The starting design is a nanobody that sits against helices of LuxU, a phosphorelay protein from Vibrio, mainly through its CDR2 region. Every structure and binding outcome here comes from computation rather than experiment.

Target sequence: MEIEAFVDESILTQMIKDTSADVIPILIDHYLEESQLRLNNIDLALSDKNLEQLEFETHTLGSSALALGNHVLSRSAREIERLCLEGKPEQAFEKVDSLQNVARKSLSAISLRKELGFSESSS

Starting nanobody: EVQLVESGGGLVQPGRSLTLSCAASGSLNDDYTFGWYRQAPGKQRELVAAIKDDVFIVADSVKGRFTISRDNAKNSIYLQMNSLRPEDTALYYCARLQRGPKKYGYWGQGTQVTVSS

Co-folded model of the target and the binder:
């Protein structure tokens, strides 16, 4: 899958304009670490059949992913959160494997993007 | 600690194809980013394509013509170059990028690609 399927470059470009190119890798590193914690807790919520925890974790992951340009991951997390809020636990738990696969690809994509480096916007 | 050896370069006519190979010492790891860079005479080294796990990027100048892939069983990264143009003439390098912003990557010695009539 090409990187742009998982990373919205326009979000990163706007963040550079709002801050600086030097800040972006730091924000991505924090996001990667936090996201892994959320994903681990999602696995625990599935194992424990803990719908309240699943709702919290998918809400948190969905918000941070959107802010960092991982739009597909955000949408996948928000779908599970919606199912939790609608009281549909079996459908929500069923989608956790798909979320984890999308997350693996999305986090790899934003990590790859970070490793390529950033320069100041000229727009 | 890691060695990268490129092969597959040569002299070809415009419109033809080449496949570059990069053999890595040790096992490939999905956590590392591998890339192809090129440097034409008098120009700066530029990214051609990079891959991490099964996610890739290709530079706009070669999009639709070049494809990057990896084969973990053969410890190899490939660059398929189709519809070659004289502007693609360059020394092509394989690289493994280090994790984190302050780490240096590993580079191969390069393989020459020359596209000329």
């Amino acid at each position: 899958m090409e990187i742009e399927a998982f990373v919205d470059e326009s979000i990163l470009t706007q963040m550079i304009k709002d801050t600086s190119a030097d800040v972006i890798p730091i924000l991505i590193d924090h996001y990667l670490e936090e996201s892994q914690l959320r994903l681990n807790n999602i696995d625990l919520a599935l194992s424990d059949k803990n719908l309240e925890q699943l709702e919290f974790e998918t809400h948190t992951l969905g918000s941070s992913a959107l802010a960092l340009g991982n739009h597909v991951l955000s949408r996948s997390a928000r779908e599970i959160e919606r199912l939790c809020l609608e009281g549909k636990p079996e459908q929500a738990f069923e989608k956790v494997d798909s979320l984890q696969n999308v997350a693996r690809k999305s986090l790899s994509a934003i990590s790859l993007r970070k490793e390529l480096g950033f320069s100041e916007s000229s727009s | 600690e890691v060695q990268l050896v490129e092969s597959g370069g040569g002299l070809v006519q415009p419109g033809r194809s080449l496949t570059l190979s990069c053999a890595a010492s040790g096992s490939l790891n999905d956590d590392y980013t591998f890339g192809w860079y090129r440097q034409a005479p008098g120009k700066q080294r530029e990214l051609v394509a990079a891959i991490k796990d099964d996610v890739f990027i290709v530079a706009d100048s070669v999009k639709g013509r070049f494809t990057i892939s990896r084969d973990n069983a053969k410890n190899s990264i490939y660059l398929q170059m189709n519809s070659l143009r004289p502007e693609d003439t360059a020394l092509y390098y394989c690289a493994r990028l280090q994790r984190g912003p302050k780490k240096y990557g590993y580079w191969g010695q390069g393989t020459q690609v020359t596209v000329s009539s």

Numbering runs sequentially along each chain, not by an antibody scheme. Target residues are marked as such; all others are the binder's.

D54 and F56 hydrogen bond, backbone to backbone, with target M1, and F56 also with target I3. V55 nestles among target I3, F6, K105 and A109, while I57 and framework L47 cover target L116. Salt bridges surround this core, joining K52 to target E115, D53 to target R104, D54 to target K105, and K63 to target E2 and E4. Each round mutates the best design so far, called the reference.

## Round 1: K52M, F56K, Q98K, G100Y

Besides its salt bridge, K52 touches target S108, S111 and L112, and F56 lies against target M1 and E2. In CDR3, Q98 grazes target E115 and G100 target K114. Predicted affinity is flagged as sharply down, and the starting design stays. No reliable pose emerges, perhaps because a salt bridge and an aromatic contact are removed together.

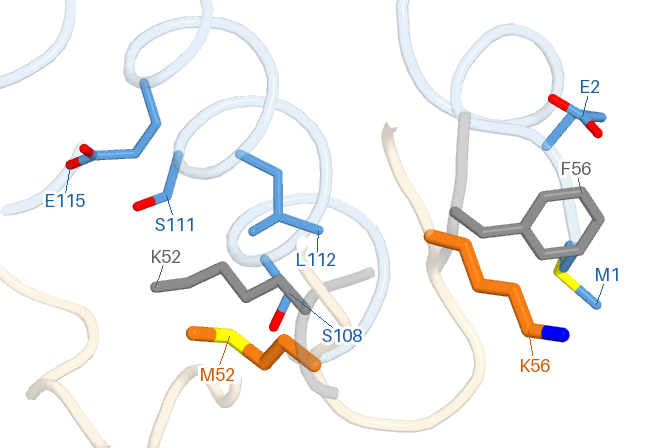
K52M and F56K near target M1, E2, L112 and E115, with old side chains gray, new ones orange and target residues blue. The close-ups each come from a single predicted structure, whose polar contacts are dashed; some don't hold up in repeat predictions, and the text doesn't count them.

## Round 2: K52P, F56Y, I57T, L97M

K52 and F56 change again, with I57, which touches target I3 and L116, and L97, which touches target E115. With these in place, predicted binding falls steeply. The complex has no dependable pose. Proline may distort CDR2, but its effect is not isolated.

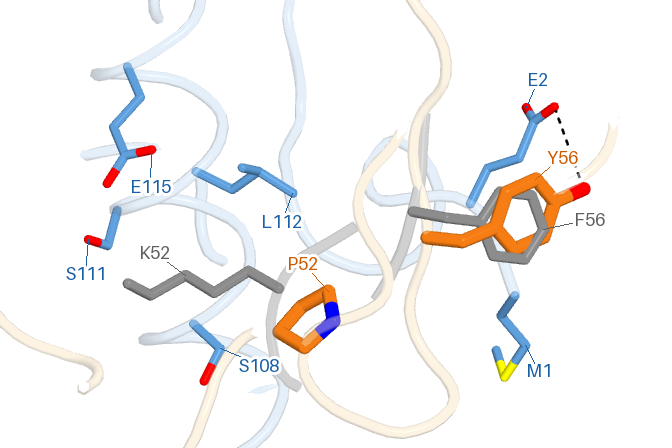
F56Y and K52P near target M1, E2, S108 and E115.

## Round 3: F56T

This mutation removes the CDR2 ring lying against target M1 and E2. What F56T produces is weaker predicted binding. T56 only brushes target M1, I3 and L112, without the backbone hydrogen bonds, and T33 and K52 lose their polar links to target E115. In this background, losing the ring seems to shift the whole loop.

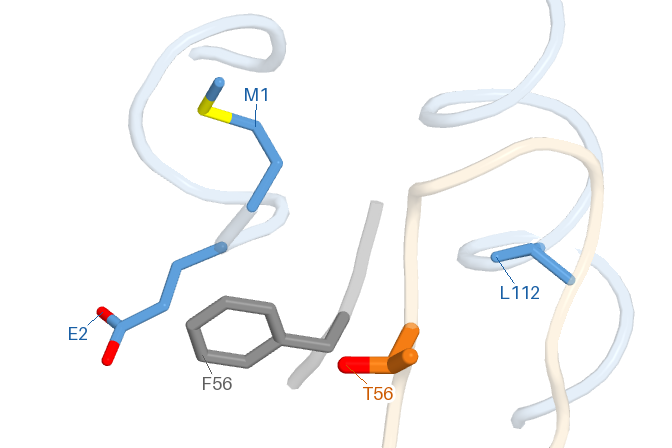
F56T with target M1, E2 and L112.

## Round 4: I57A

I57 sets a branched CDR2 side chain against target I3 and L116. Predicted affinity is flagged as sharply up, and I57A enters the reference.

A57 keeps both contacts and adds target L112. V55 gains target S108 and L112, and L47 reaches target E115. Meanwhile T33 and K52 lose their polar links to target E115, and K52 leaves target S111. A methyl group probably lets the hydrophobic surfaces settle closer, outweighing those losses.

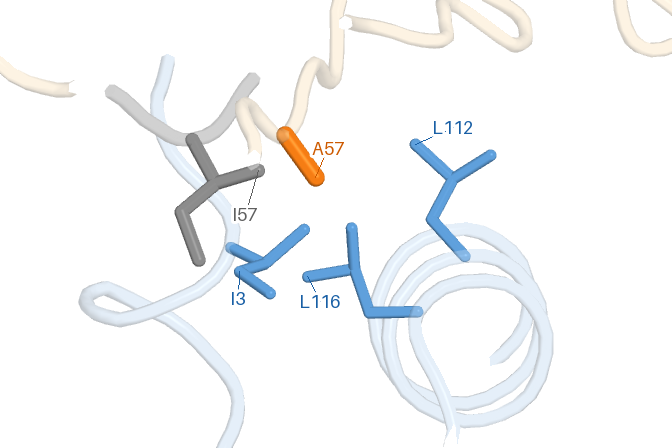
I57A with target I3, L112 and L116.

## Round 5: D53N, D54G, F56T, K103T

D53 and D54 pair with target R104 and K105, F56 lies along the target's N-terminus, and K103 in CDR3 has no lasting contact. With these mutations in place, predicted binding rises, and all four are carried forward.

Both salt bridges go, but N53 rests on target R104, hydrogen bonds to target S108 and makes a backbone hydrogen bond with target K105. G54 and T56 preserve the backbone pairing. F56T is unfavorable alone in round 3, so A57 or a flexible G54 may help accommodate it. No single mutation can take the credit.

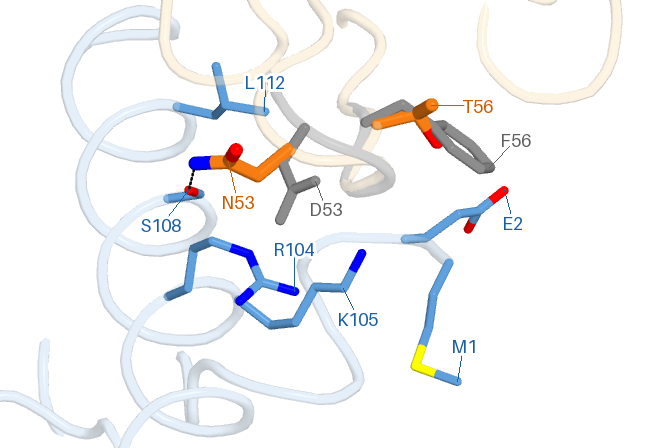
F56T and D53N near target M1, E2, R104, K105 and S108.

## Round 6: T33V, N53Y, T56D, G100Y

T33 in CDR1 grazes target L112, N53 bonds to target K105 and S108, T56 pairs with target M1 and I3, and G100 has no steady partner. What this set produces is much weaker predicted binding. No convincing pose remains. Tyrosine may be too bulky at 53, and aspartate at 56 may repel target E2.

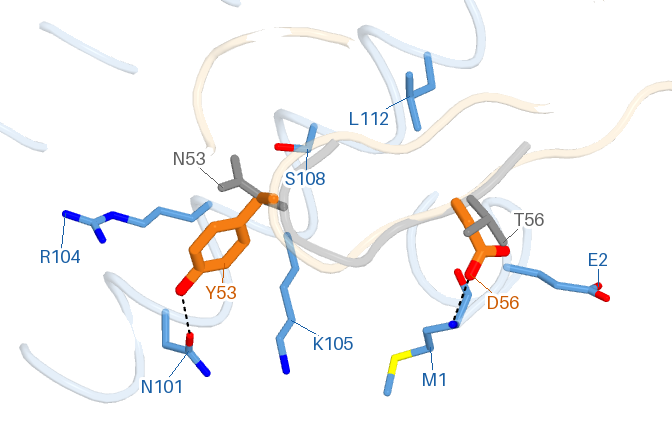
N53Y and T56D near target M1, E2, R104 and S108.

## Round 7: V58Y

V58, at the edge of CDR2, lightly touches target L116. Predicted affinity is flagged as about flat, so valine stays. Y58 lies against target E2, a contact perhaps too peripheral to matter.

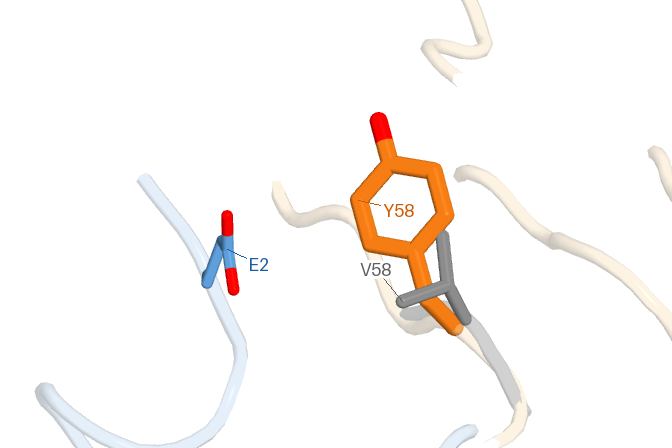
V58Y with target E2.

## Round 8: K52Q

K52 now rests on target S108 and L112, without its original salt bridge. With K52Q in place, predicted binding falls. Q52 touches the same residues, so contacts do not explain the drop. Lysine's charge might help at longer range against this acidic target.

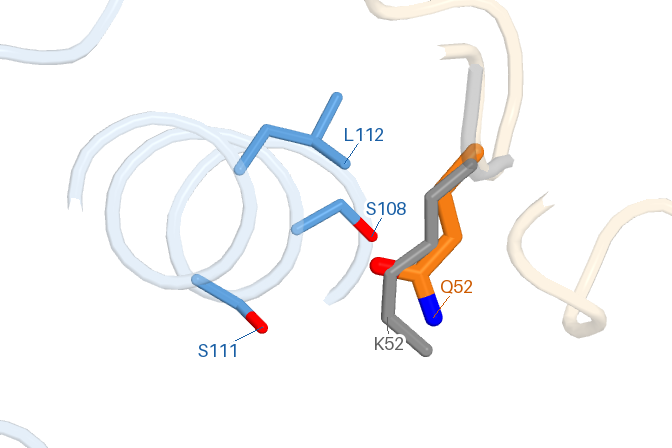
K52Q with target S108, S111 and L112.

## Round 9: K52Q, N53D, V55E, T56V

K52 and N53 line the helix around target S108, T56 pairs with the target's N-terminus, and V55 sits among target I3, F6, K105, A109 and L112. What these mutations produce is far weaker predicted binding. The binder cannot be placed reliably. Burying glutamate in a largely hydrophobic pocket is a likely cost, and K52Q is already unfavorable alone.

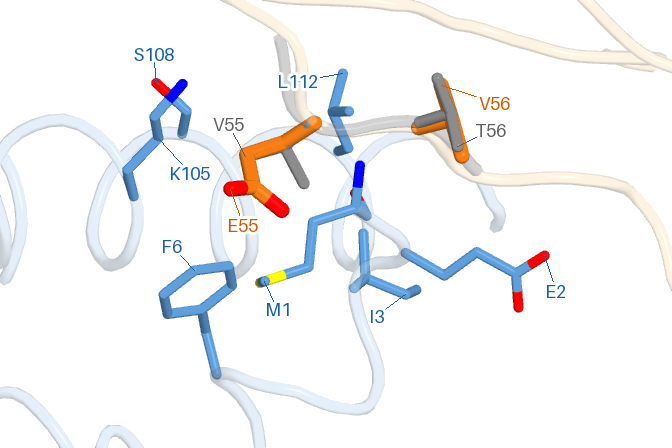
V55E and T56V, laid onto the reference pose, near target M1, I3, F6 and L112.

## Round 10: A50G, V55I, V58I, A59G

V55 fills that pocket, while A50 grazes target L112, and V58 and A59 graze target L116. Predicted affinity is flagged as down. I55 keeps the hydrophobic contacts but leaves target K105, and N53 loses its hold on target R104 and K105, although T33 regains its bond to target E115. The larger isoleucine may displace the loop, or the glycines may loosen it.

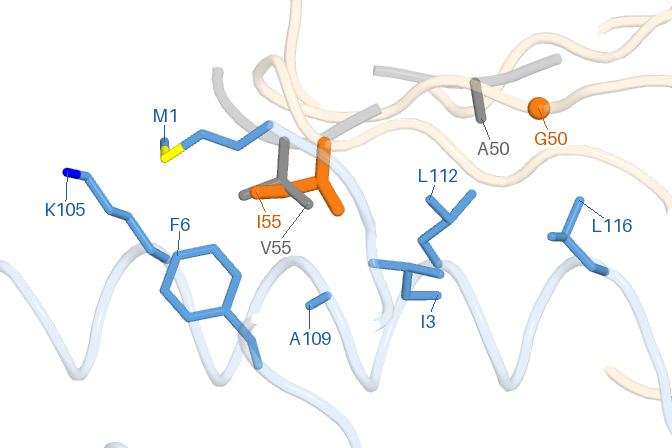
V55I and A50G near target I3, F6, A109 and L112.

## Round 11: G100K

G100 sits in CDR3 with no lasting target contact. With G100K in place, predicted binding stays about level, and the reference is unchanged. Lysine finds no steady partner either, presumably remaining in solvent.

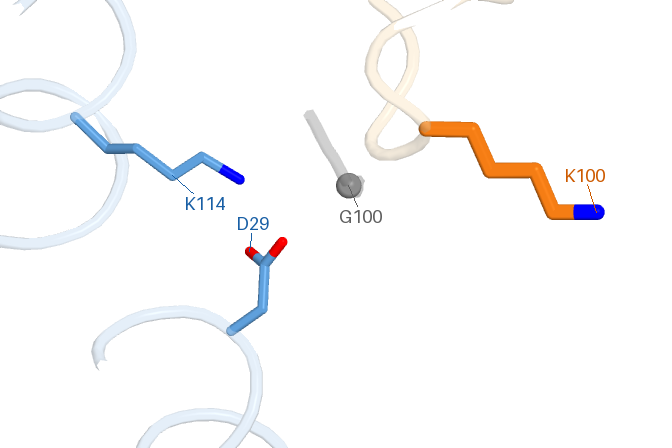
G100K with target D29 and K114.

## Round 12: G54V

G54 in CDR2 hydrogen bonds to the backbone of target M1. What G54V produces is much weaker predicted binding. No trustworthy pose is found. Aspartate makes the same bond in the starting design, so a side chain can fit here. Valine's branching next to the backbone probably disfavors the shape this loop needs.

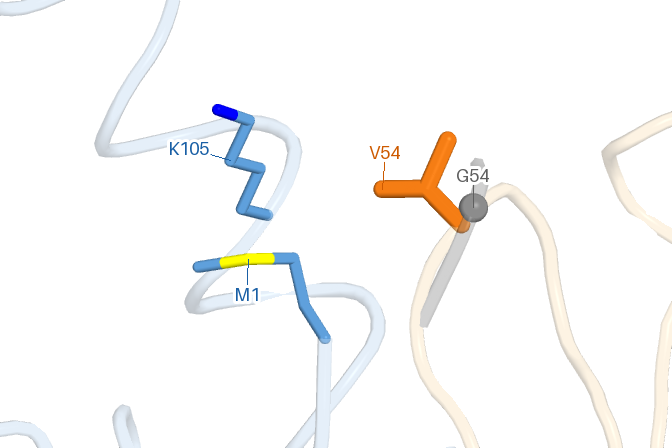
G54V with target M1 and K105.

## Round 13: G100D

The unengaged G100 now takes a negative charge. Predicted affinity is flagged as essentially flat, and glycine stays. D100 makes no lasting contact. Since neither charge matters much, this position probably lies outside the working interface.

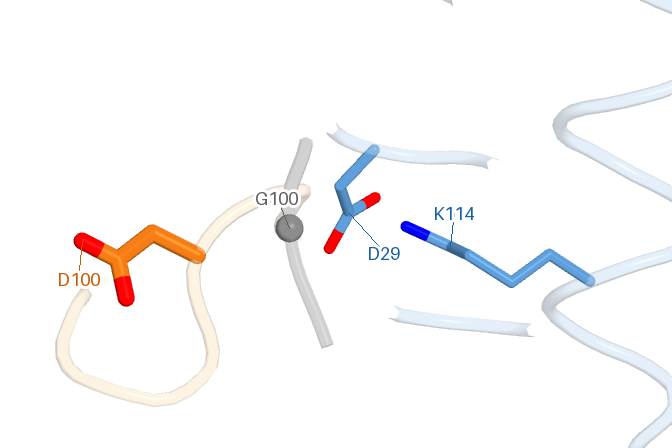
G100D with target D29 and K114.

## Round 14: A50Y, I51L, L97I, P101R

A50 and I51 skim target L112; in CDR3, L97 skims target E115 and P101 has no steady partner. With these mutations in place, predicted binding falls steeply. There is no reliable pose to interpret. One possibility is that tyrosine at 50 crowds the close approach to target L112.

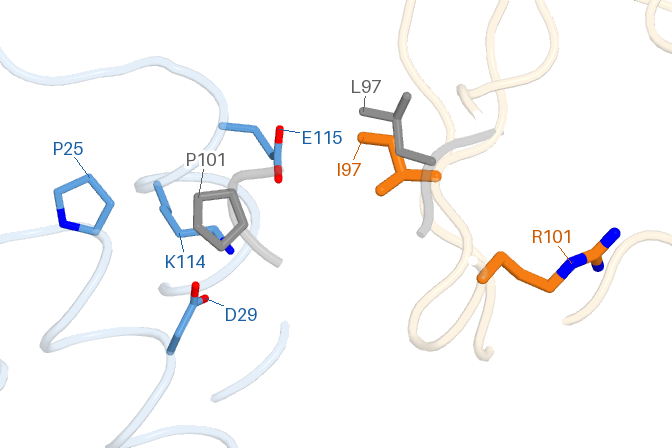
P101R and L97I, laid onto the reference pose, near target P25, D29, K114 and E115.

## Round 15: T33R, T56S, L97T, G100A

T56 pairs with target M1 and I3, T33 grazes target L112, L97 grazes target E115, and G100 is unengaged. What this set produces is far weaker predicted binding.

R33 gains a salt bridge to target E115 and a hydrogen bond to target S111. However, S56 lacks the backbone pairing and A57 leaves target L116. New polar contacts at the rim apparently cannot repay a disturbed core.

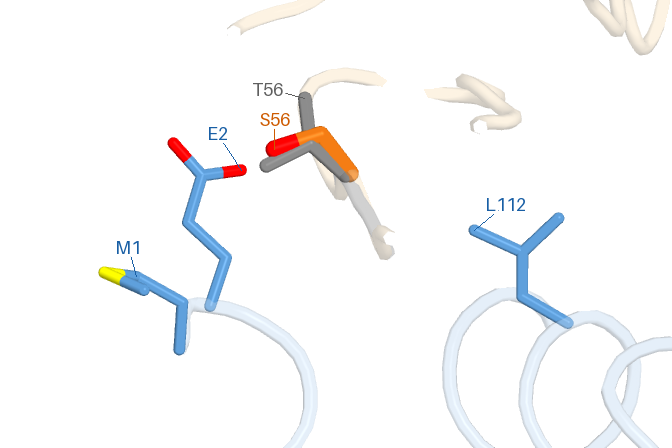
T56S with target M1, E2 and L112.

## Round 16: I51L, A57V, G100Y, P101A

A57 fits against target I3, L112 and L116, I51 skims target L112, and G100 and P101 lack steady contacts. Predicted affinity is flagged as down. V57 loses target L116, and Y100 merely brushes target D29 and K114. Together with round 4, this suggests that position 57 prefers a small side chain, though A57V is not tested alone.

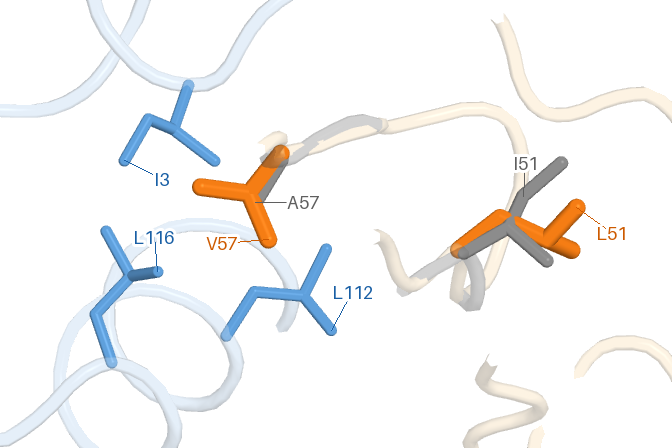
A57V and I51L with target I3, L112 and L116.

## Round 17: P101S

P101 in CDR3 makes no lasting contact with the target. With P101S in place, predicted binding stays roughly level, so proline is retained. Serine is equally unengaged, suggesting that the interface does not depend on proline's rigidity here.

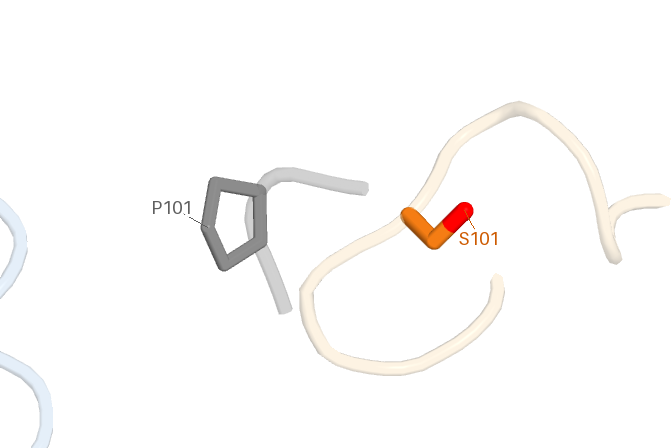
P101S, with the old binder laid onto the new pose and no target residue close enough to draw.

## Round 18: N53D, T56V, V58I, P101H

N53 bonds to target K105 and S108, and T56 to target M1 and I3. V58 grazes target L116, and P101 is unengaged. What these mutations produce is much weaker predicted binding.

D53 keeps the hydrogen bonds and adds a salt bridge to target R104. V56 touches target E2 but loses the backbone bond to target I3. That loss may contribute, but the contacts do not fully explain so large a drop.

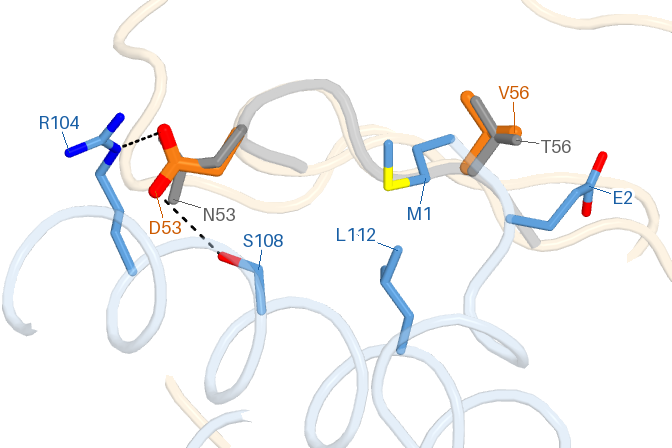
N53D and T56V near target M1, E2, R104 and S108.

## The resulting design

The best design is the reference from round 5, carrying D53N, D54G, F56T, I57A and K103T. It is predicted to bind far better than the start, and its interface is modelled with confidence.

Final nanobody: EVQLVESGGGLVQPGRSLTLSCAASGSLNDDYTFGWYRQAPGKQRELVAAIKNGVTAVADSVKGRFTISRDNAKNSIYLQMNSLRPEDTALYYCARLQRGPKTYGYWGQGTQVTVSS

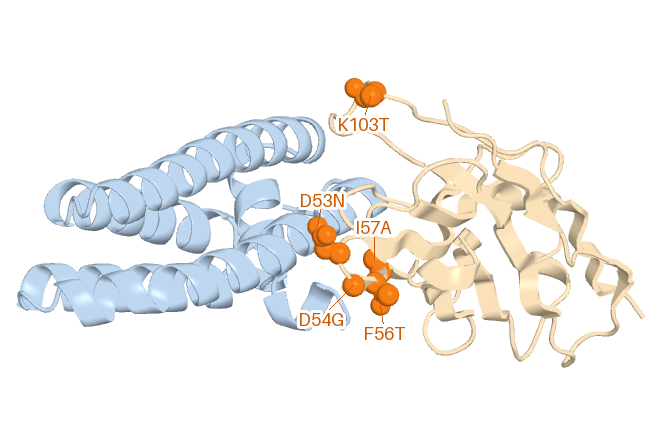
The whole final complex, with the target pale blue, the binder pale orange and side chains that differ from the start as orange spheres.

The predictions favor a compact CDR2 seated close to the hydrophobic patch of target I3, F6, A109, L112 and L116. Alanine at 57 is the clearest preference, with valine at 55 filling the neighboring pocket. Glycine at 54 and, in this setting, threonine at 56 support backbone pairing with the target's N-terminus. Along the target helix, lysine is favored over glutamine at 52, and asparagine at 53 supplies hydrogen bonds. From the framework, L47 covers target E115 and L116, and K63 pairs with target E4.

The predictions argue against valine at 54 and larger, branched side chains at 57. Less certainly, because these mutations come in groups, they disfavor charge at 55 or 56 and aromatic bulk at 50 or 53. The single mutations tried at 58, 100 and 101 change little. Above all, the predictions favor preserving the close hydrophobic fit and backbone pairing over adding salt bridges around them.